Target, the phage gp6-like head-tail connector protein from Acinetobacter: MSEELVTLESAKFQLRVLHNREDAHIRLLIKAALKHIENFLDKPLVDVCVDGVLPEDLQYAALLIIGDLHNNRESQVVGTIMTTNKTLENLMMPYRKMGI

Starting minibinder: SKRAIRRMRRLGRRMILAGRLYQKAKRAGGKDSKRLRAKYMRREDRILRAMLRLLAKTMMKNMRLGMRLFRMAARFHKRFAELIEQ

Structure prediction before any mutation:
Amino acid sequence: MSEELVTLESAKFQLRVLHNREDAHIRLLIKAALKHIENFLDKPLVDVCVDGVLPEDLQYAALLIIGDLHNNRESQVVGTIMTTNKTLENLMMPYRKMGI
Amino acid sequence: SKRAIRRMRRLGRRMILAGRLYQKAKRAGGKDSKRLRAKYMRREDRILRAMLRLLAKTMMKNMRLGMRLFRMAARFHKRFAELIEQ
Repeated sequence: MSEELVTLESAKFQLRVLHNREDAHIRLLIKAALKHIENFLDKPLVDVCVDGVLPEDLQYAALLIIGDLHNNRESQVVGTIMTTNKTLENLMMPYRKMGI
Repeated sequence: SKRAIRRMRRLGRRMILAGRLYQKAKRAGGKDSKRLRAKYMRREDRILRAMLRLLAKTMMKNMRLGMRLFRMAARFHKRFAELIEQ
């Protein structure tokens, strides 16, 4: 399921990873990213999918989260991380349940 | 939209060519193998940066088109990865 919503190839492109040595870890990052979105929405991702496809905004949010989780293992500019978090909220908020 | 897709395809073809040249240098071996492989990795890096600039510009204006281009770029990136692995 999680690989169907965000492909390994998309995640590897996001991370600029050209080898297969991290595939298992990247799959865990995909799962973690999708879980993070699901927790934010307070509903299962299937509830926001259209024909089994995650909305483009949430696909982009997942890729940003994957990048952030991976970069915690490598140096990154702090300002970029802060901008990513604000962007994540803007991408996810429309899909959140009202009153939560 | 048609213009952005054409540009992504051109970048992708150049990335694949760099991958094939890397593969050839790796299989040939010899004293120049390391230097040539490094050259083609740097070429891929330049192409990747051009892809990222196109993606950033496109996503700001049209998220659906931007994600389509992202998926295209991801497929080219995967193919490059396959070529350099062999």

All structures and binding outcomes here are computed predictions, and none has been checked by experiment.

## Trial 1: M67N

Is the M67N variant going to bind worse than the starting design, our first parent? Yes, it is predicted to be far worse. Met67, on binder helix 3, lies against the target's Glu56 and Tyr60, whereas the variant has no reliable placement on the target. Short, polar asparagine probably cannot replace methionine's nonpolar contact with tyrosine.

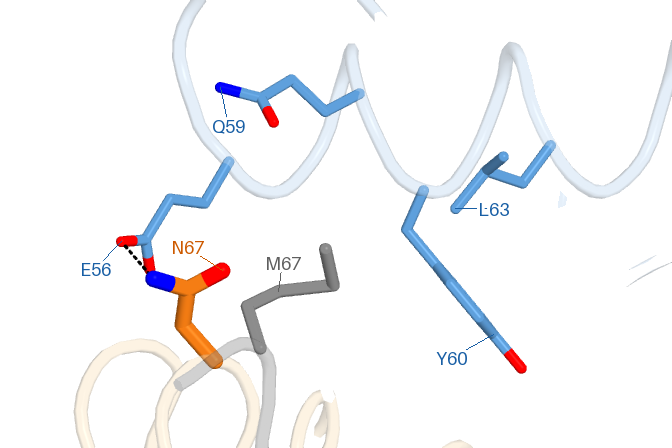
M67N is shown with the old side chain in gray, the new in orange, and target Glu56, Gln59, Tyr60 and Leu63 in blue. Here and below, any dashes link polar atoms that lie close in one sampled model; the text follows the consensus of the predictions, so the two can differ.

## Trial 2: A74H

Is the A74H variant an upgrade or a downgrade? A large downgrade in predicted binding. Ala74, on binder helix 3, sits against target Glu9 and Phe13, and with histidine no convincing complex emerges. A space suited to a methyl group likely cannot hold a ring.

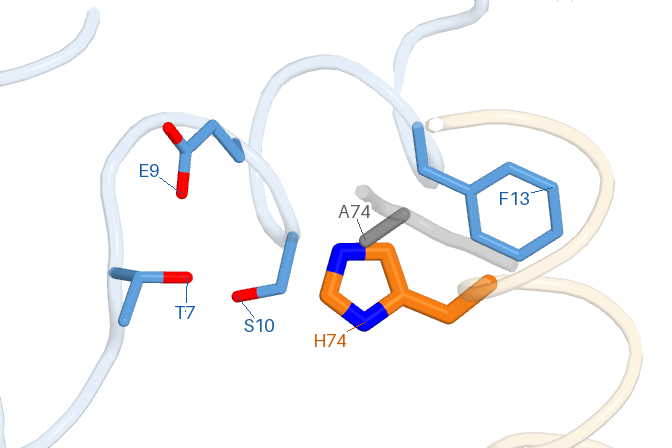
A74H is shown beside target Thr7, Glu9, Ser10 and Phe13.

## Trial 3: A73V

Does A73V compromise binding relative to the parent? Yes, modelled binding suffers. Ala73, on binder helix 3, touches target Phe13, but the variant docks differently, with Val73 against target Leu28. Valine's extra bulk may not fit the original arrangement.

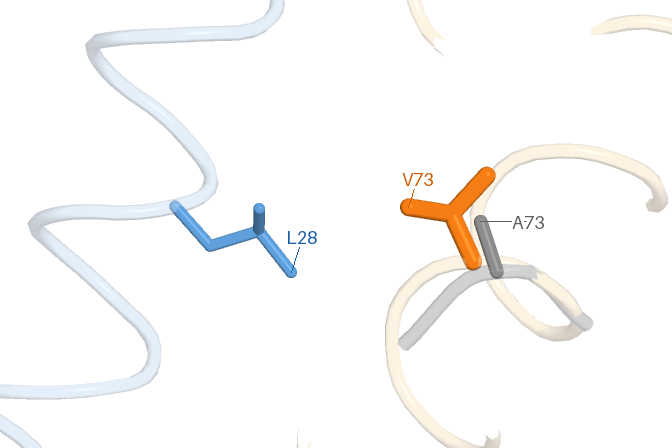
A73V appears near target Leu28, with the old binder laid onto the new pose.

## Trial 4: L55I

Does binding rise after L55I? Yes, it is predicted to rise sharply, and this variant becomes the parent. Both leucine and isoleucine contact target Phe13 from binder helix 2. The shared contact does not explain the gain, though isoleucine branches closer to the backbone and may fit the ring better.

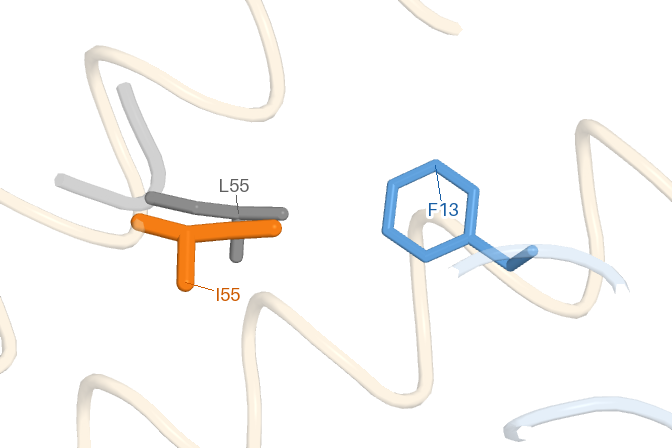
L55I is shown beside target Phe13.

## Trial 5: H77K

Does binding get worse or better with H77K? Far worse, according to the prediction. His77, on binder helix 3, nestles among target Phe13, Arg16 and Leu18, while the lysine variant cannot be placed with confidence. Losing the flat ring and bringing a positive charge near Arg16 could both contribute.

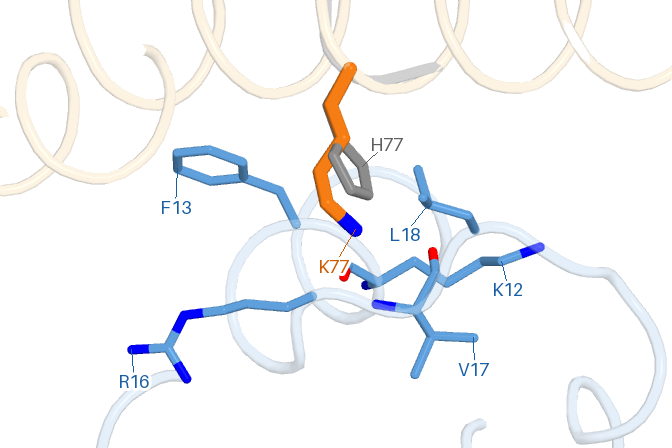
The H77K variant is laid onto the earlier design's pose, near target Phe13, Arg16 and Leu18.

## Trial 6: F70S

If we introduce F70S, should we expect the binder to improve? No, expect a steep decline. From binder helix 3, Phe70 reaches target Ser10, Phe13, Gln14 and Leu63. Serine yields no dependable complex, presumably because a small polar group leaves the ring's broad footprint unfilled.

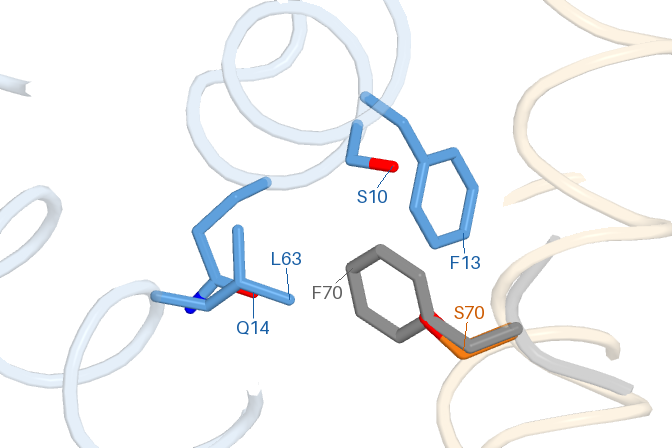
F70S is shown among target Ser10, Phe13, Gln14 and Leu63.

## Trial 7: E85F

Is the E85F variant going to bind the target worse? Yes, far worse in the prediction. Glu85, at the end of binder helix 3, only grazes target Asn20, yet with phenylalanine the binder's position becomes uncertain. The substitution trades a negative charge for a bulky nonpolar ring, but so faint a contact does not explain the loss.

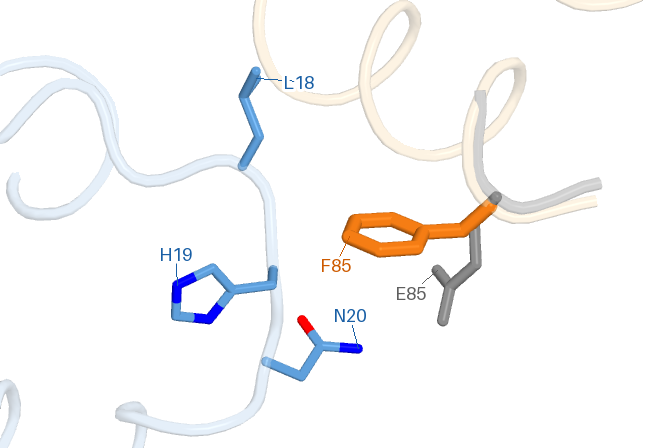
The E85F variant is laid onto the earlier design's pose, near target Leu18, His19 and Asn20.

## Trial 8: A81V

For binding, is A81V an upgrade or a downgrade? A large predicted downgrade. Valine keeps alanine's contact from binder helix 3 to target Leu18, but binder Ile84 loses its hold on that leucine. The larger side chain may push the helix end away, and a new salt bridge from binder Asp45 to target Arg16 does not compensate.

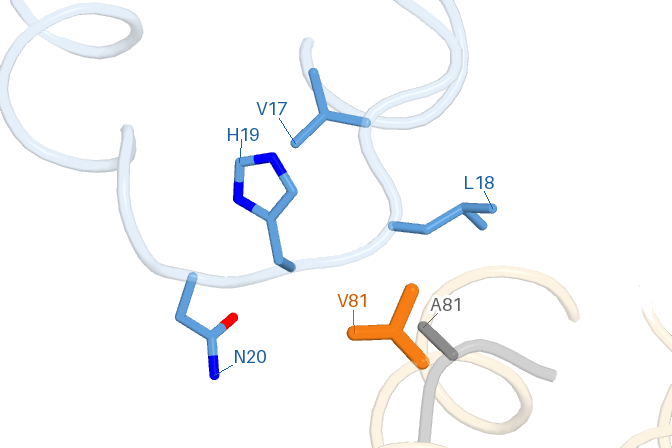
A81V is shown beside target Val17, Leu18, His19 and Asn20.

## Trial 9: H77F

Does H77F compromise binding relative to the parent? Yes, computed binding is weaker. Phenylalanine keeps histidine's contacts with target Phe13, Arg16 and Leu18 and adds Val17, so lost packing is no obvious explanation. Histidine's smaller, polar ring may suit this target loop better.

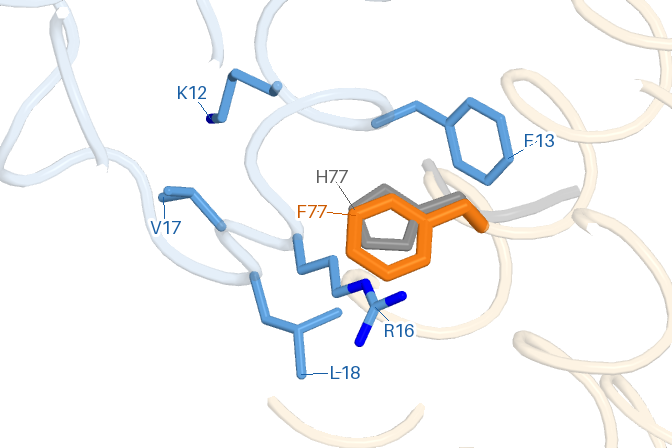
H77F is shown among target Lys12, Phe13, Arg16, Val17 and Leu18.

## Trial 10: M63A

Does binding rise after M63A? Yes, predicted binding rises, and the new parent carries M63A along with L55I. Met63, on binder helix 3, rests against target Glu56 and Asp57, which alanine scarcely reaches. Binder Phe70 gains contact with target Tyr60, and binder Arg75 gains a backbone hydrogen bond to target Glu9, while binder Arg71 loses its salt bridge to target Glu56. Removing nonpolar bulk from an acidic patch may let the helix settle more comfortably.

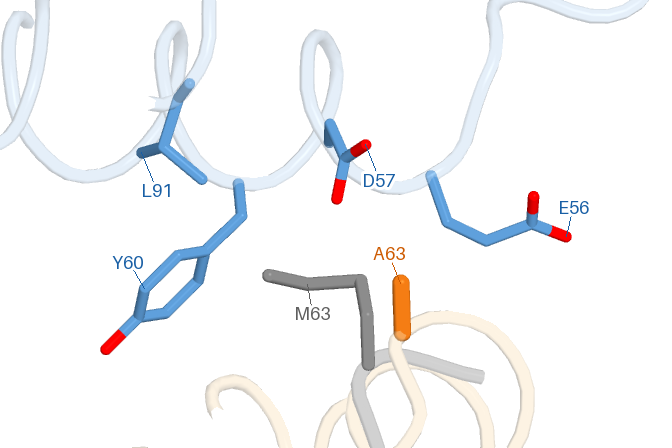
M63A is shown near target Glu56, Asp57, Tyr60 and Leu91.

## Trial 11: R71N

Does binding get worse or better with R71N? Most likely neither, by the prediction, so the parent stays. On binder helix 3, Arg71 now only brushes target Glu9 and Gln59, and asparagine only brushes target Ser10. With the salt bridge already gone, there seems little to lose.

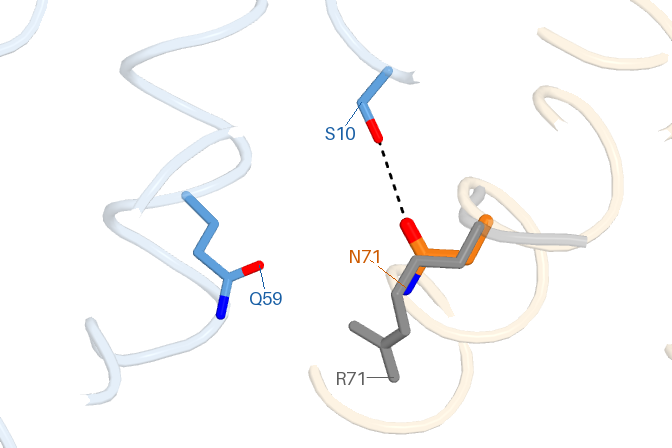
R71N is shown near target Ser10 and Gln59.

## Trial 12: H77F with M63A present

If we introduce H77F into the current parent, should we expect improvement? No, expect no meaningful change, and the parent keeps His77. Here histidine touches target Phe13, Arg16 and Leu18 and hydrogen-bonds to the backbone of target Val17. Phenylalanine gives up that bond but extends the packing to target Lys12 and Val17, perhaps an even trade. Comparison with trial 9 suggests that a substitution's cost depends on its parent.

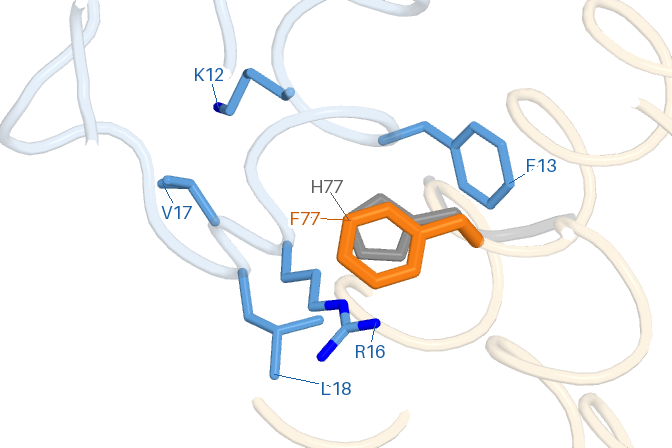
H77F is shown with target Lys12, Phe13, Arg16, Val17 and Leu18.

## Trial 13: I55K

Is the I55K variant going to bind the target worse? Yes, it is expected to be far worse. Binder Ile55 leans on target Phe13, whereas lysine leaves no trustworthy docked structure. Burying a charge in this nonpolar contact is probably costly.

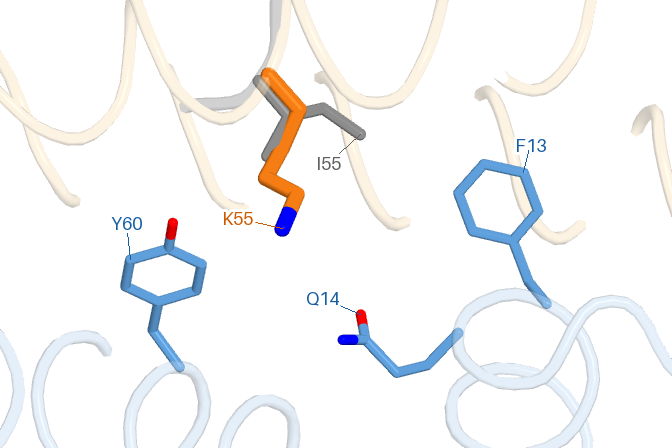
I55K is shown beside target Phe13, Gln14 and Tyr60.

## Trial 14: K78H

Is the K78H variant an upgrade or a downgrade? Neither; it is a sideways move in predicted binding and is not kept. Both side chains lie against target Glu9 from binder helix 3, although the variant loses binder Arg75's backbone hydrogen bond to that glutamate. Neither this bond nor lysine's full positive charge appears essential.

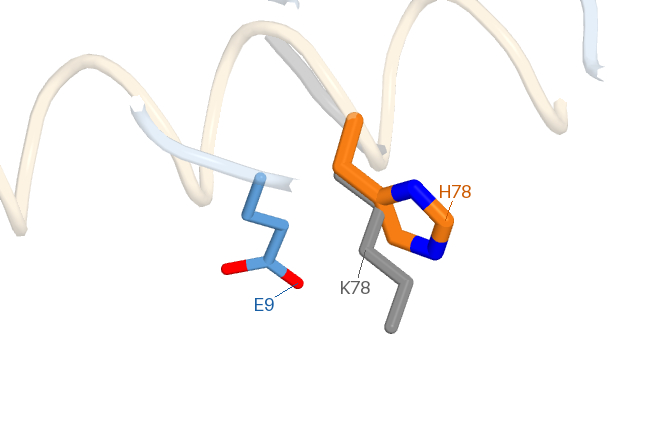
K78H is shown beside target Glu9.

## Trial 15: H77Y

Does H77Y compromise binding relative to the parent? Yes, severely, as modelled. Tyrosine retains histidine's contacts, adding packing against target Val17 and a hydrogen bond to the backbone of target Arg16. Binder Met67 also gains target Leu63, but binder Met41 and Met51 lose target Leu18 and Phe13, respectively. Since phenylalanine is tolerated in this parent, accommodating the extra hydroxyl may be what disturbs helix 2.

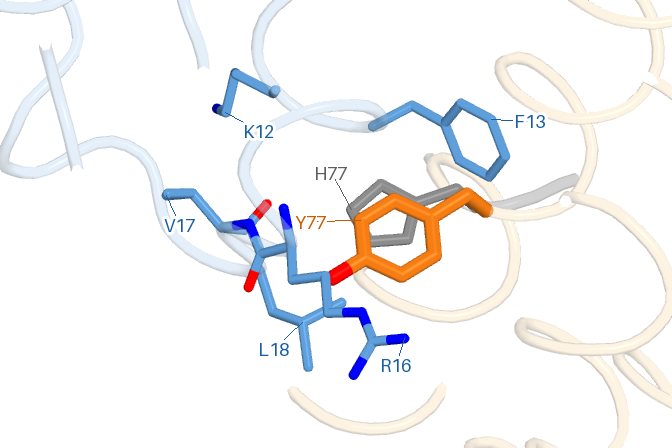
H77Y is shown among target Lys12, Phe13, Arg16, Val17 and Leu18.

## Trial 16: M51I

Does binding rise after M51I? No, it is predicted to fall steeply. Met51, on binder helix 2, presses against target Phe13, which isoleucine hardly touches. Binder Met41 also loses target Leu18, and binder Phe70 loses target Tyr60. This position seems to need methionine's reach and flexibility, even though isoleucine suits position 55 one turn away.

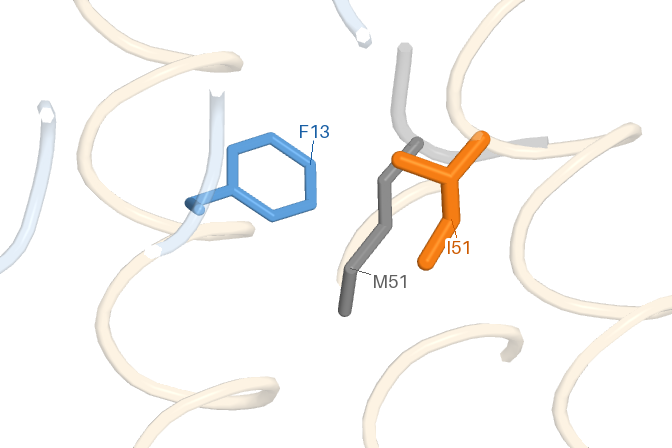
M51I is shown beside target Phe13.

## Trial 17: L48H

Does binding get worse or better with L48H? Better, according to the prediction, and L48H joins the parent. On binder helix 2, histidine keeps leucine's contacts with target Phe13 and Arg16 and adds a hydrogen bond to the Phe13 backbone. Target Arg16 also gains a backbone hydrogen bond from binder Met41, a salt bridge with binder Glu44 and contact with binder Asp45. A ring that both packs and hydrogen-bonds plausibly suits this spot, where the target's helix gives way to a loop.

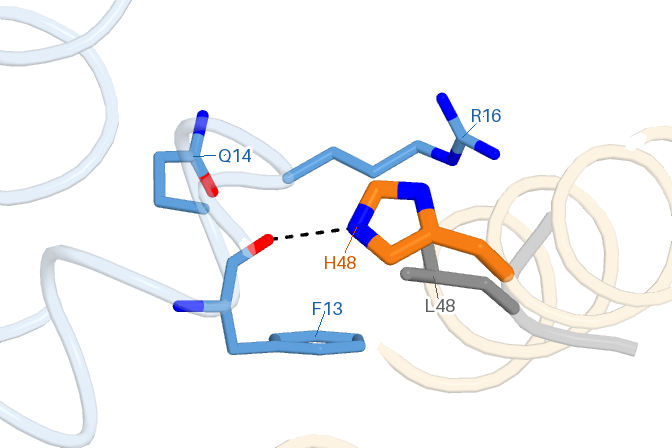
L48H is shown beside target Phe13, Gln14 and Arg16.

## Trial 18: I55M

If we introduce I55M, should we expect the binder to improve? No, expect a decline. Binder Ile55 now spans target Phe13 and Tyr60, but methionine keeps only Tyr60, and binder Phe70 loses its own contact with that tyrosine. Taken with leucine and lysine, this suggests that isoleucine's shape matters as well as its nonpolar character.

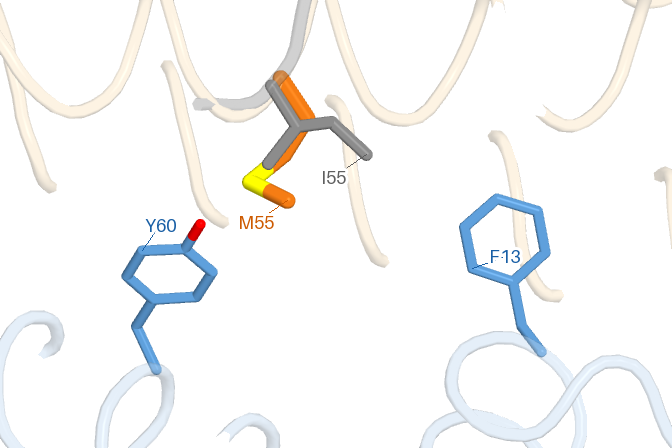
I55M is shown with target Phe13 and Tyr60.

## Trial 19: R35K

Is the R35K variant going to bind the target worse? No, it is predicted to bind about equally, and the parent is retained. Neither side chain makes a lasting target contact from this part of binder helix 2, and both are positive, so the interface probably changes little.

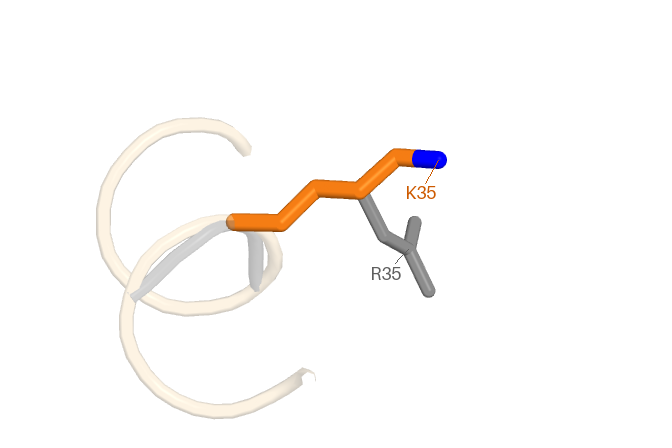
R35K is shown with no target residue close enough to be drawn.

## What the target wants

The best design carries L48H, L55I and M63A and has a confidently modelled interface. It is predicted to bind far better than the start.

Final sequence: SKRAIRRMRRLGRRMILAGRLYQKAKRAGGKDSKRLRAKYMRREDRIHRAMLRLIAKTMMKNARLGMRLFRMAARFHKRFAELIEQ

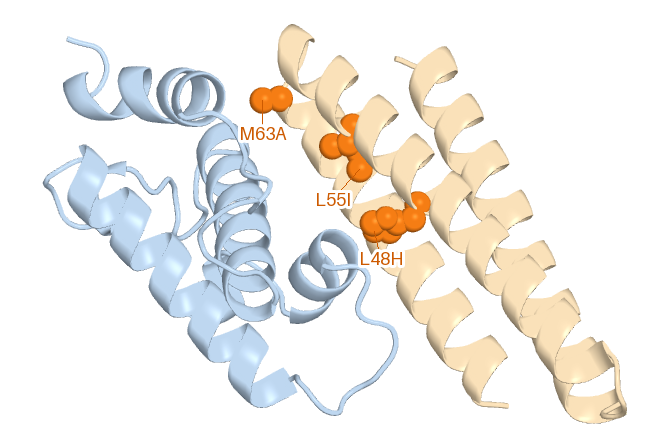
The whole final complex is shown with the target pale blue, the binder pale orange and the side chains that differ from the start as orange spheres.

The predictions favor a closely fitted nonpolar pocket around target Phe13, built from binder Met51, Leu52, Ile55, Phe70, Ala73 and Ala74. They prefer reach at 51, isoleucine's branching at 55, a large ring at 70 and small side chains at 73 and 74. Binder Ile55, Met59, Met67 and Phe70 cover target Tyr60, while alanine does better than methionine at binder position 63, beside the acidic patch.

Along the target's loop, they favor binder histidines at 48 and 77, which combine packing with hydrogen bonds to the target backbone, though phenylalanine can match His77 once M63A is present. In the final model, acidic binder Glu44 and Asp45 pair with target Arg16, and binder Met41, Phe80, Ala81 and Ile84 surround target Leu18.

The predictions argue against enlarging the binder's alanines at 73, 74 and 81, putting small polar residues at 67 or 70, or using lysine at 55 or 77, tyrosine at 77 or phenylalanine at 85. Binder positions 35, 71 and 78 tolerate the substitutions tried. Extra contacts at one residue do not ensure better predicted binding, so judge each substitution across the whole interface.